The starting design was a 71-residue helical minibinder, set against a hydrolase from Nitrososphaerota, or possibly one domain of that enzyme. None of these binders was made or assayed, so every structure and every effect on binding is a prediction.

Target sequence: MSYLLLVIDFQERLLKHIHGSDDVLRSAVKLIRACRVLGVPIILTEQIKLGETIREVREAAGVEPILKSSFSCVKCEQVRGFLEKIRPKAVILAGIEAHICILQTALDLLELGYRVYIPVDCIGSRRPIDKEVAVQRMISAGAIPTTWETLVYEMLGSAEHEKFREILEIVKSSDS

Starting design: SPEERRRLFAKLAELRAFAEELAKAATPKQMRELDYLFEQVPNVASAELEIMRDGVAFIELYLEMIRKKQQ

Predicted structure:
Amino acid sequence: MSYLLLVIDFQERLLKHIHGSDDVLRSAVKLIRACRVLGVPIILTEQIKLGETIREVREAAGVEPILKSSFSCVKCEQVRGFLEKIRPKAVILAGIEAHICILQTALDLLELGYRVYIPVDCIGSRRPIDKEVAVQRMISAGAIPTTWETLVYEMLGSAEHEKFREILEIVKSSDS
Amino acid sequence: SPEERRRLFAKLAELRAFAEELAKAATPKQMRELDYLFEQVPNVASAELEIMRDGVAFIELYLEMIRKKQQ
């Protein structure tokens, strides 16, 4: 299956206010590293005026973030250009905030006919209730809830996959 | 298919030449990422041509992004 990972607004000024931010960051970095190993294209976004993407995410992803003023990434012309050229069957959403940019992006992608995966351990909001309700809304609209490790093992499909050992190193890593 | 695989490799060669033309405009970080992508993308198994195709499309878009900022 053809995937694209969209990492949304993982900016330091936002992240410091996110409930469970250390766990969200750790899971998101592992997802990014696994997607690079598996050859999944990765796009980063930044909301304008909110500072830089956190270093751990920038370094793991390797690409520069795309600046946007819209909440939905689908309404950003540059992001839309990547989606239209690559034409992934599925889009994976990680980042913040679950109830703003994640939610609006998920709803727009589903309306365009993409399969949407929501690794719930890779998204966050300042208040847990906002994330909880946003996840329910995304599921009701047809998004697929998962976790980063669940999704990565589904992408592997077998312990005989050429990249299995590299993925296992990421899963077992204690850092950070 | 073998024909699609050959087509993807030919496209990668074109994109490598394009990247060389853009080297003066690319930052050192962008050049390191391009080096990674050019090594990684053709390293997928032949049964995973869909992933290789997506990677080739991504490299092309990445290079176009570098070119547009150069204006």

The binder met the target with its second and third helices. On helix 2, Glu33 formed a salt bridge with target Arg36, and Tyr36 lay against the same arginine. On helix 3, Phe58 and Leu61 covered target Phe82 and Ile86, Glu60 paired with target Lys85, and Asp54 hydrogen-bonded to target Ser2. Each round was judged against the parent sequence, the best design up to that point.

Round 1 introduced Q30H/L61Q, which the calculation strongly disfavored. Binder Gln30 had rested on target Glu64, and Leu61 on target Phe82, Lys85 and Ile86. The variant could not be placed reliably. A polar amide may suit that largely hydrophobic patch poorly, but the histidine could also have been responsible.

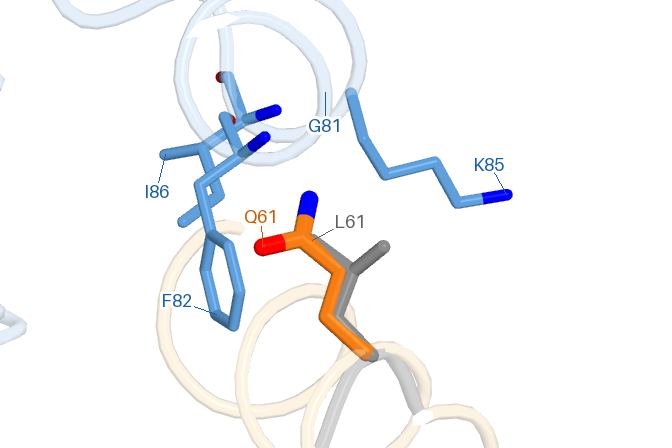
L61Q overlaid on the earlier pose near target Phe82, Lys85 and Ile86, with the old side chain gray, the new one orange and target residues blue. The close-ups each come from a single predicted structure, whose polar contacts are dashed; the description keeps to bonds found in a majority of the models.

In round 2, E60W/L61I underperformed badly in silico, and again no dependable binding mode emerged. Tryptophan removed the charge that had paired with target Lys85, while isoleucine moved the branch point of binder residue 61 toward the backbone. Either could have upset this part of helix 3.

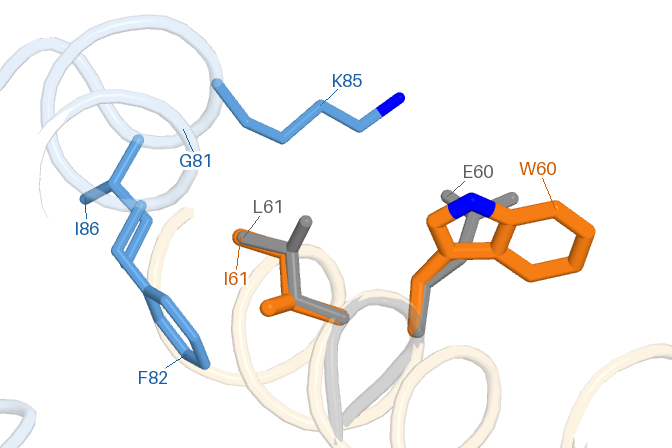
E60W/L61I overlaid on the earlier pose beside target Phe82, Lys85 and Ile86.

Y36I, in round 3, was heavily disfavored. Binder Tyr36 had leaned on target Arg36 and hydrogen-bonded to its backbone, whereas the isoleucine variant had no trustworthy pose. A short, branched side chain probably could not replace the broad face that a ring offers an arginine.

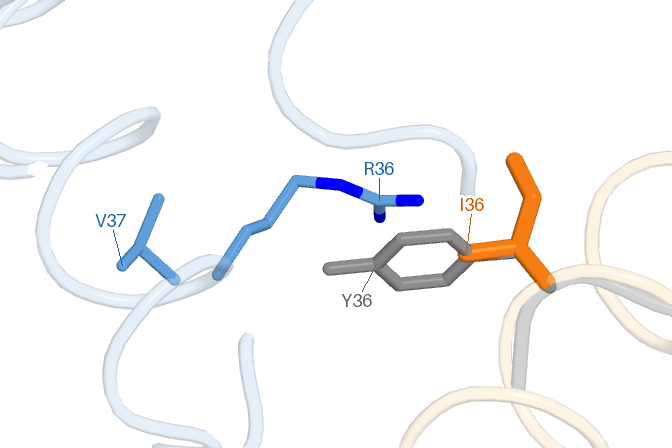
Y36I overlaid on the earlier pose next to target Arg36 and Val37.

Round 4 tried Y36F, and the calculation favored it. Phenylalanine gave up the hydrogen bond but still lay against target Arg36. Together with the isoleucine result, this suggested that the ring mattered and the hydroxyl was dispensable, although the contacts did not explain the gain itself. Y36F entered the parent sequence.

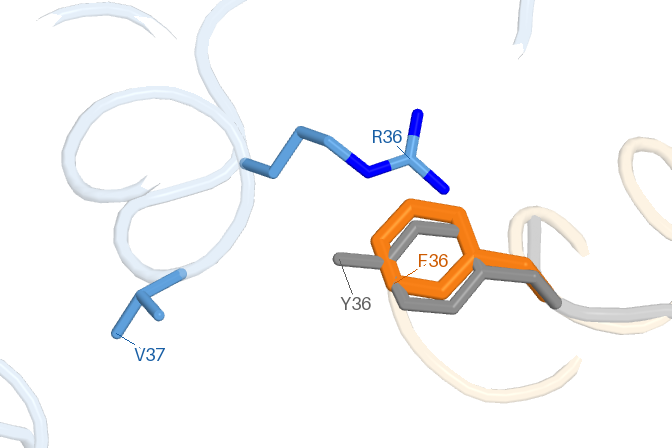
Y36F beside target Arg36 and Val37.

With E60Q, round 5 fell far behind the parent sequence in silico. Glutamine is close to glutamate in size but cannot form a salt bridge with target Lys85, and the model no longer settled on a credible complex. The charge appeared important at this stage, which might also account for round 2.

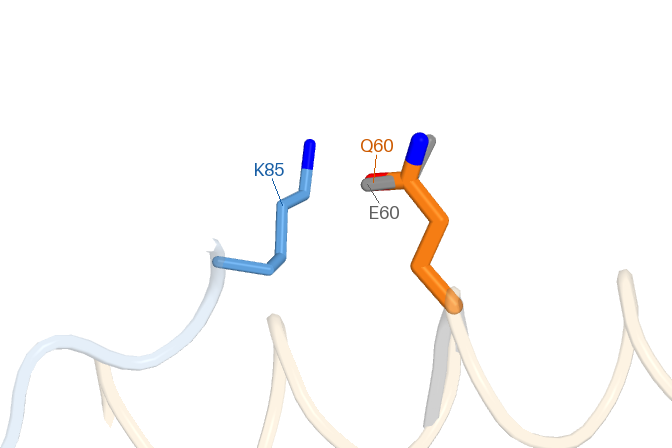
E60Q overlaid on the earlier pose near target Lys85.

Round 6 brought R32F/Y62R, which outperformed the parent sequence by a wide margin in silico. Binder Arg32 had made no lasting contact, but Phe32 lay on target Glu59 and Gly62. Binder Tyr62 had touched target Val63 and hydrogen-bonded to Glu64; the arginine kept Val63, added Phe82 and bonded to the Glu64 backbone. Arginine can suit such a mixed site, with a hydrocarbon stem for packing and a tip that donates hydrogen bonds.

The pose shifted as well. Binder Glu33 exchanged its salt bridge with target Arg36 for a bond to the target's Glu64 backbone, binder Phe36 reached target Ala61 and Gly62, and binder Glu48 let go of target His161. Both substitutions were carried forward, though this round could not divide the credit.

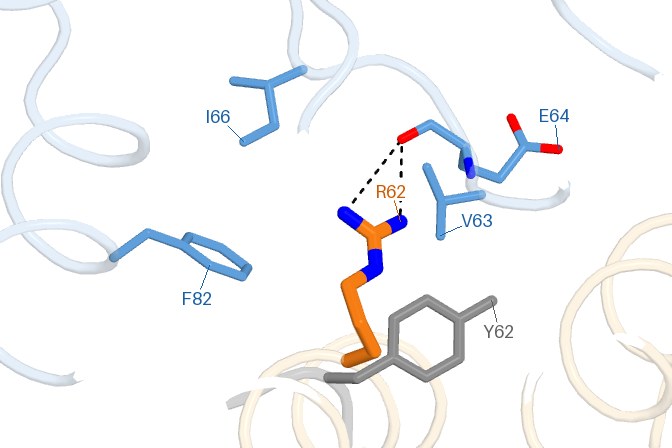
Y62R among target Val63, Glu64, Ile66 and Phe82.

The calculation strongly disfavored D54E in round 7. Like the aspartate, the glutamate bonded to target Ser2 and touched Ile86. Elsewhere, however, binder Phe36, Asn43 and Glu50 lost contacts with target Ala61, Val37 and the Met1 backbone, respectively. One extra methylene may have been enough to nudge the binder out of register.

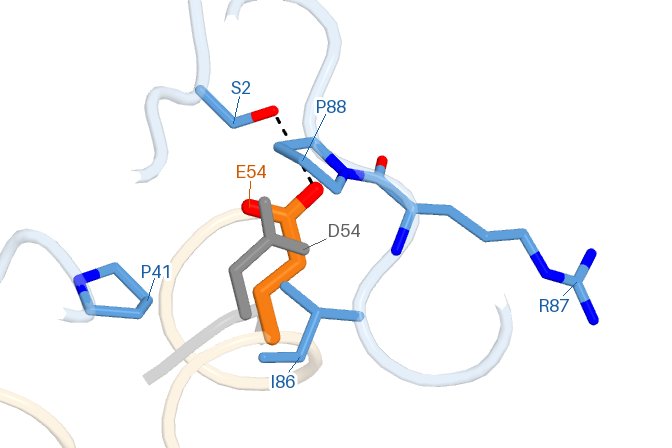
D54E near target Ser2, Pro41 and Ile86.

Round 8, E33S/L61F, underperformed severely in silico. Serine only grazed the target loop where Glu33 had contacted Val63 and the Glu64 backbone, and binder Arg62 lost its bond to that backbone too. Phe61 traded target Ile86 for Gly81. Binder Glu60 regained a salt bridge with target Lys85, absent in the parent sequence by then, but this evidently did not compensate.

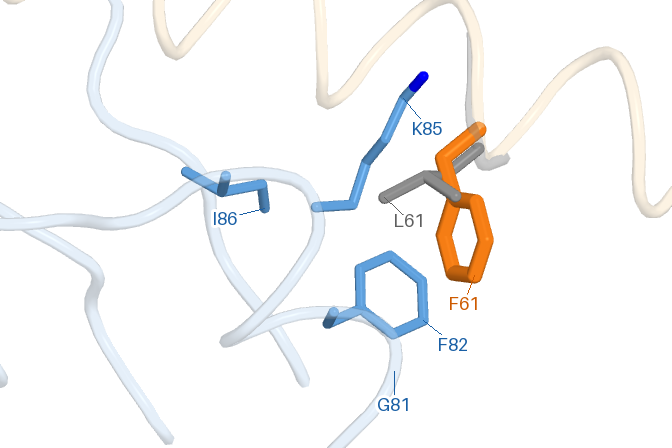
L61F against target Gly81, Phe82, Lys85 and Ile86.

Q40N/V44Y came in round 9 and made no appreciable computed difference. Binder Asn40 reproduced the glutamine's packing and backbone hydrogen bond at target Arg36. Tyr44 rested on target Gly39, which valine had only brushed, while binder Glu50 lost its bond to target Met1. The pair was not kept.

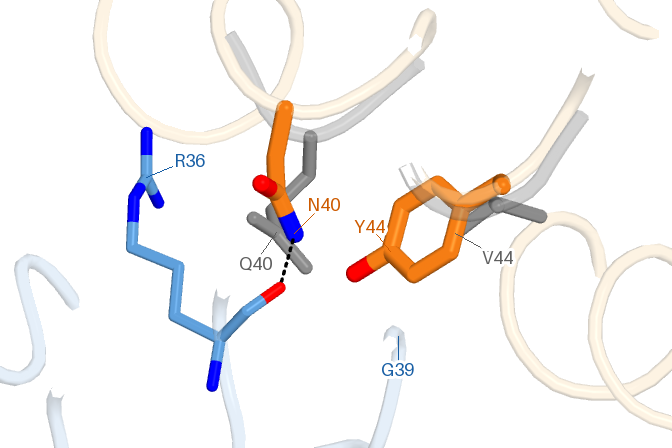
Q40N/V44Y beside target Arg36 and Gly39.

In round 10, F58K/L61M was sharply disfavored and yielded no reliable pose. Binder Phe58 had sat among target Pro41, Ile42, Phe82 and Ile86, with Leu61 alongside. Burying a lysine charge there would be costly, making it the likelier cause, but the methionine was not tested separately.

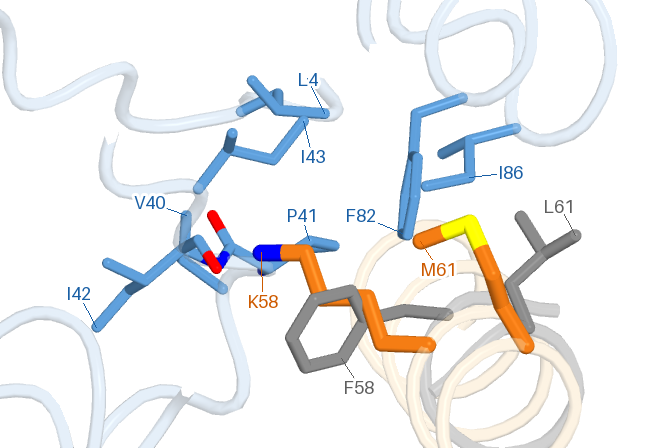
F58K/L61M overlaid on the earlier pose near target Pro41, Ile42, Phe82 and Ile86.

Round 11 made the substitution G55V, which greatly underperformed in silico. Binder Gly55 had lain just within reach of target Gly39 and Pro41. Valine pressed on Gly39, and although some new contacts formed, binder Phe36 lost its packing on target Arg36, Ala61 and Gly62. The glycine probably allowed a close approach that added bulk disturbed.

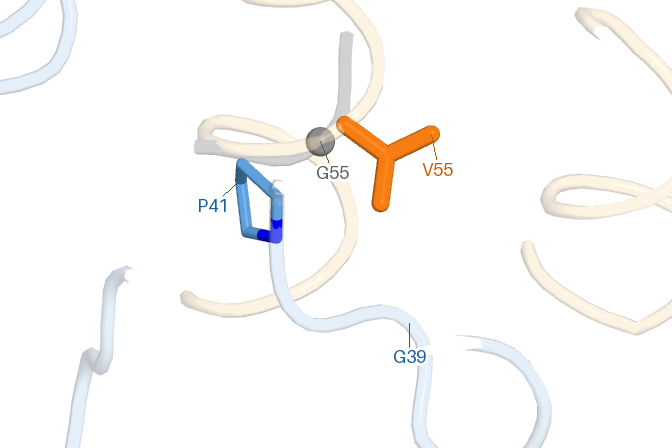
G55V facing target Gly39 and Pro41.

The calculation disfavored K29S/L61A in round 12. Binder Lys29 had packed against target Glu64 and formed a salt bridge with it, leaving serine with only a hydrogen bond. Ala61 still touched target Phe82 and Lys85 but fell short of Ile86, and binder Phe58 came off Phe82. Either truncation could explain the decline.

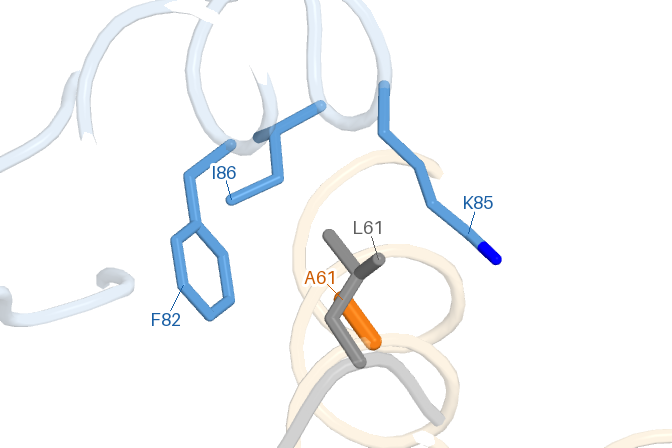
L61A near target Phe82, Lys85 and Ile86.

Round 13 tested E33R/Q40V, and it did far worse in silico, with no convincing placement on the target. The pair reversed the charge of the binder residue that had bonded to the target's Glu64 backbone, and removed the amide that had bonded to the target's Arg36 backbone. Losing both anchors may have unseated helix 2.

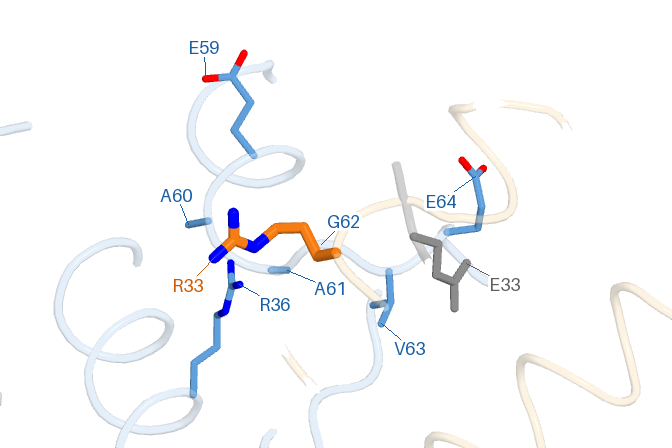
E33R overlaid on the earlier pose near target Arg36, Val63 and Glu64.

S46A, in round 14, was neither favored nor disfavored. Binder Ser46 had hydrogen-bonded to target Glu162, whereas alanine merely skimmed Glu162 and Lys163. The bond seemed to be worth little, as is common where water competes. The parent sequence stayed unchanged.

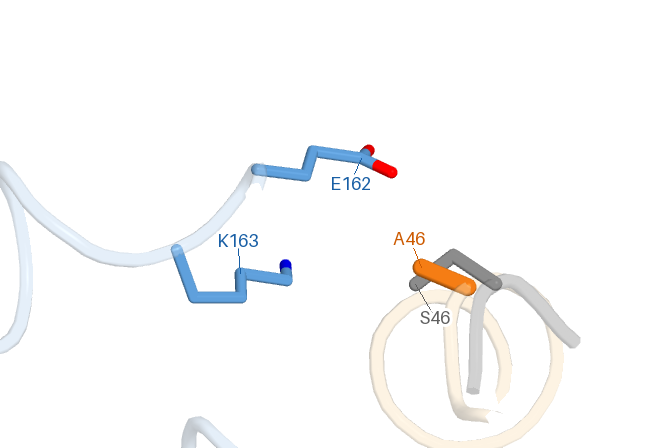
S46A next to target Glu162 and Lys163.

In round 15, E50Q underperformed in silico. Binder Glu50 had bonded to the backbone of target Met1 and touched Met1 and Ser2, but glutamine retained only the Ser2 contact. A carboxylate plausibly suited the target's amino terminus and nearby Lys89 better than a neutral amide did.

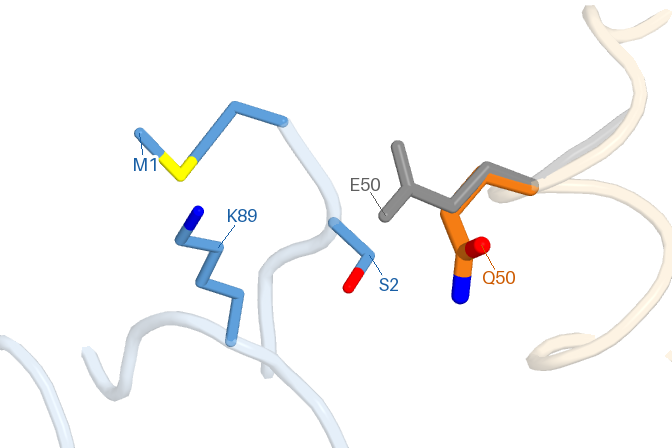
E50Q beside target Met1, Ser2 and Lys89.

Round 16 restored the original arginine with F32R, and the calculation was essentially indifferent. The packing on target Glu59 and Gly62 disappeared without evident cost, which pointed to Y62R as the main source of the gain in round 6. The parent sequence kept Phe32.

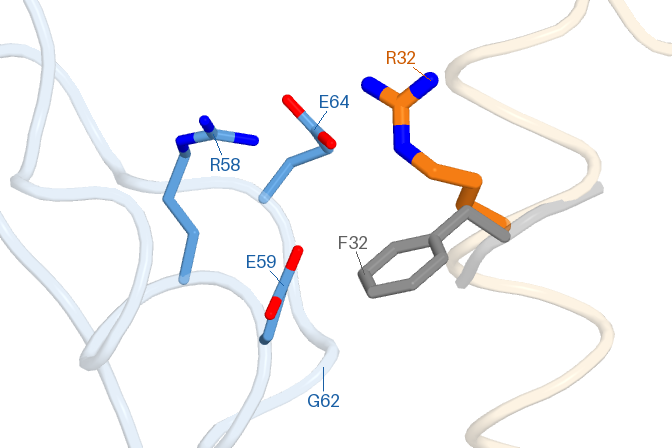
F32R near target Arg58, Glu59, Gly62 and Glu64.

S46A/I51Q outperformed the parent sequence in silico in round 17. Ala46 again gave up the bond to target Glu162. Binder Ile51 had rested on target Gly39, whereas glutamine lay against target Ser2 and Val40 and hydrogen-bonded to the Tyr3 backbone. Since S46A alone had been neutral, the gain most likely came from the amide finding a partner on the target's first strand. Both substitutions were retained.

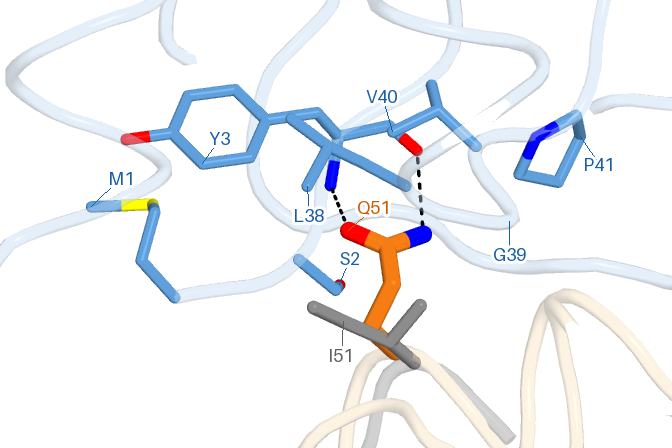
I51Q among target Ser2, Tyr3, Gly39 and Val40.

Round 18, A57V/M65G, came out about level in the calculation. Binder Val57 added target Lys85 to the Ile86 contact that alanine had made. Gly65 lost the methionine's contact with target Phe82, and binder Phe58 also slipped off that ring. Gains and losses may have offset each other, and the pair was not adopted.

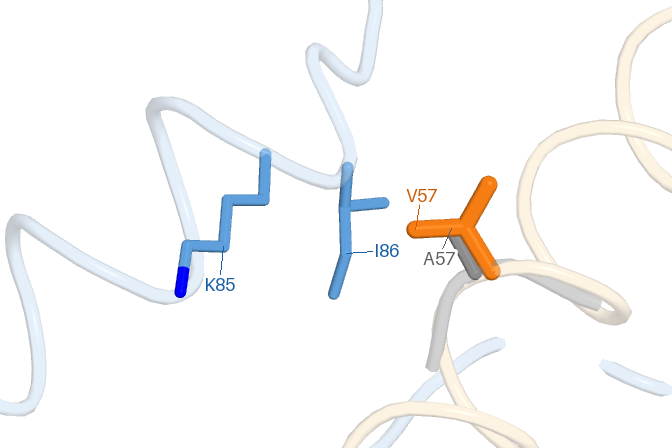
A57V against target Lys85 and Ile86.

The best design was therefore the one from round 17, carrying R32F/Y36F/S46A/I51Q/Y62R. It far outperformed the starting design in silico, and its interface was predicted with confidence.

Final design: SPEERRRLFAKLAELRAFAEELAKAATPKQMFELDFLFEQVPNVAAAELEQMRDGVAFIELRLEMIRKKQQ

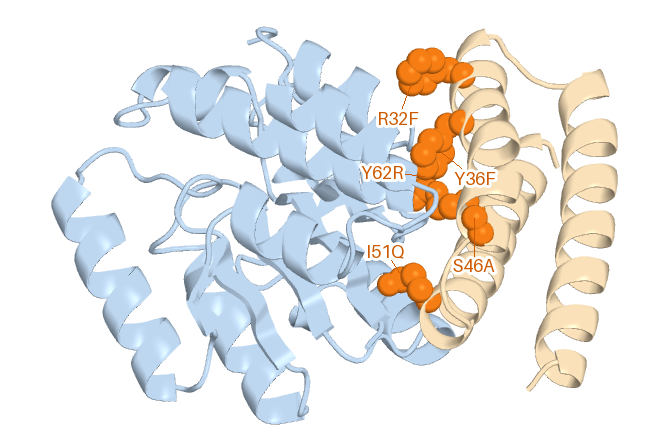
The whole final complex, with the target pale blue, the binder pale orange and side chains that differ from the start shown as orange spheres.

For this target, the predictions favored a hydrophobic center, with binder Phe58 and Leu61 over target Phe82 and Ile86. Every variant that altered either residue fared worse, though each carried a second substitution. On helix 2, they favored an aromatic ring at position 36 against target Arg36, preferably phenylalanine, and tolerated either amide at position 40.

Around that center, the calculation preferred polar side chains that reached the target's backbone: binder Arg62 and probably Glu33 at target Glu64, binder Gln51 at target Tyr3, and binder Glu50 at target Met1. Binder Lys29 may have helped by pairing with target Glu64, while positions 32 and 46 were permissive. The changes to avoid, by these predictions, were a branched aliphatic residue at binder position 36, bulk at Gly55, a longer acid at Asp54, and neutralizing Glu50 or, at least in the early pose, Glu60.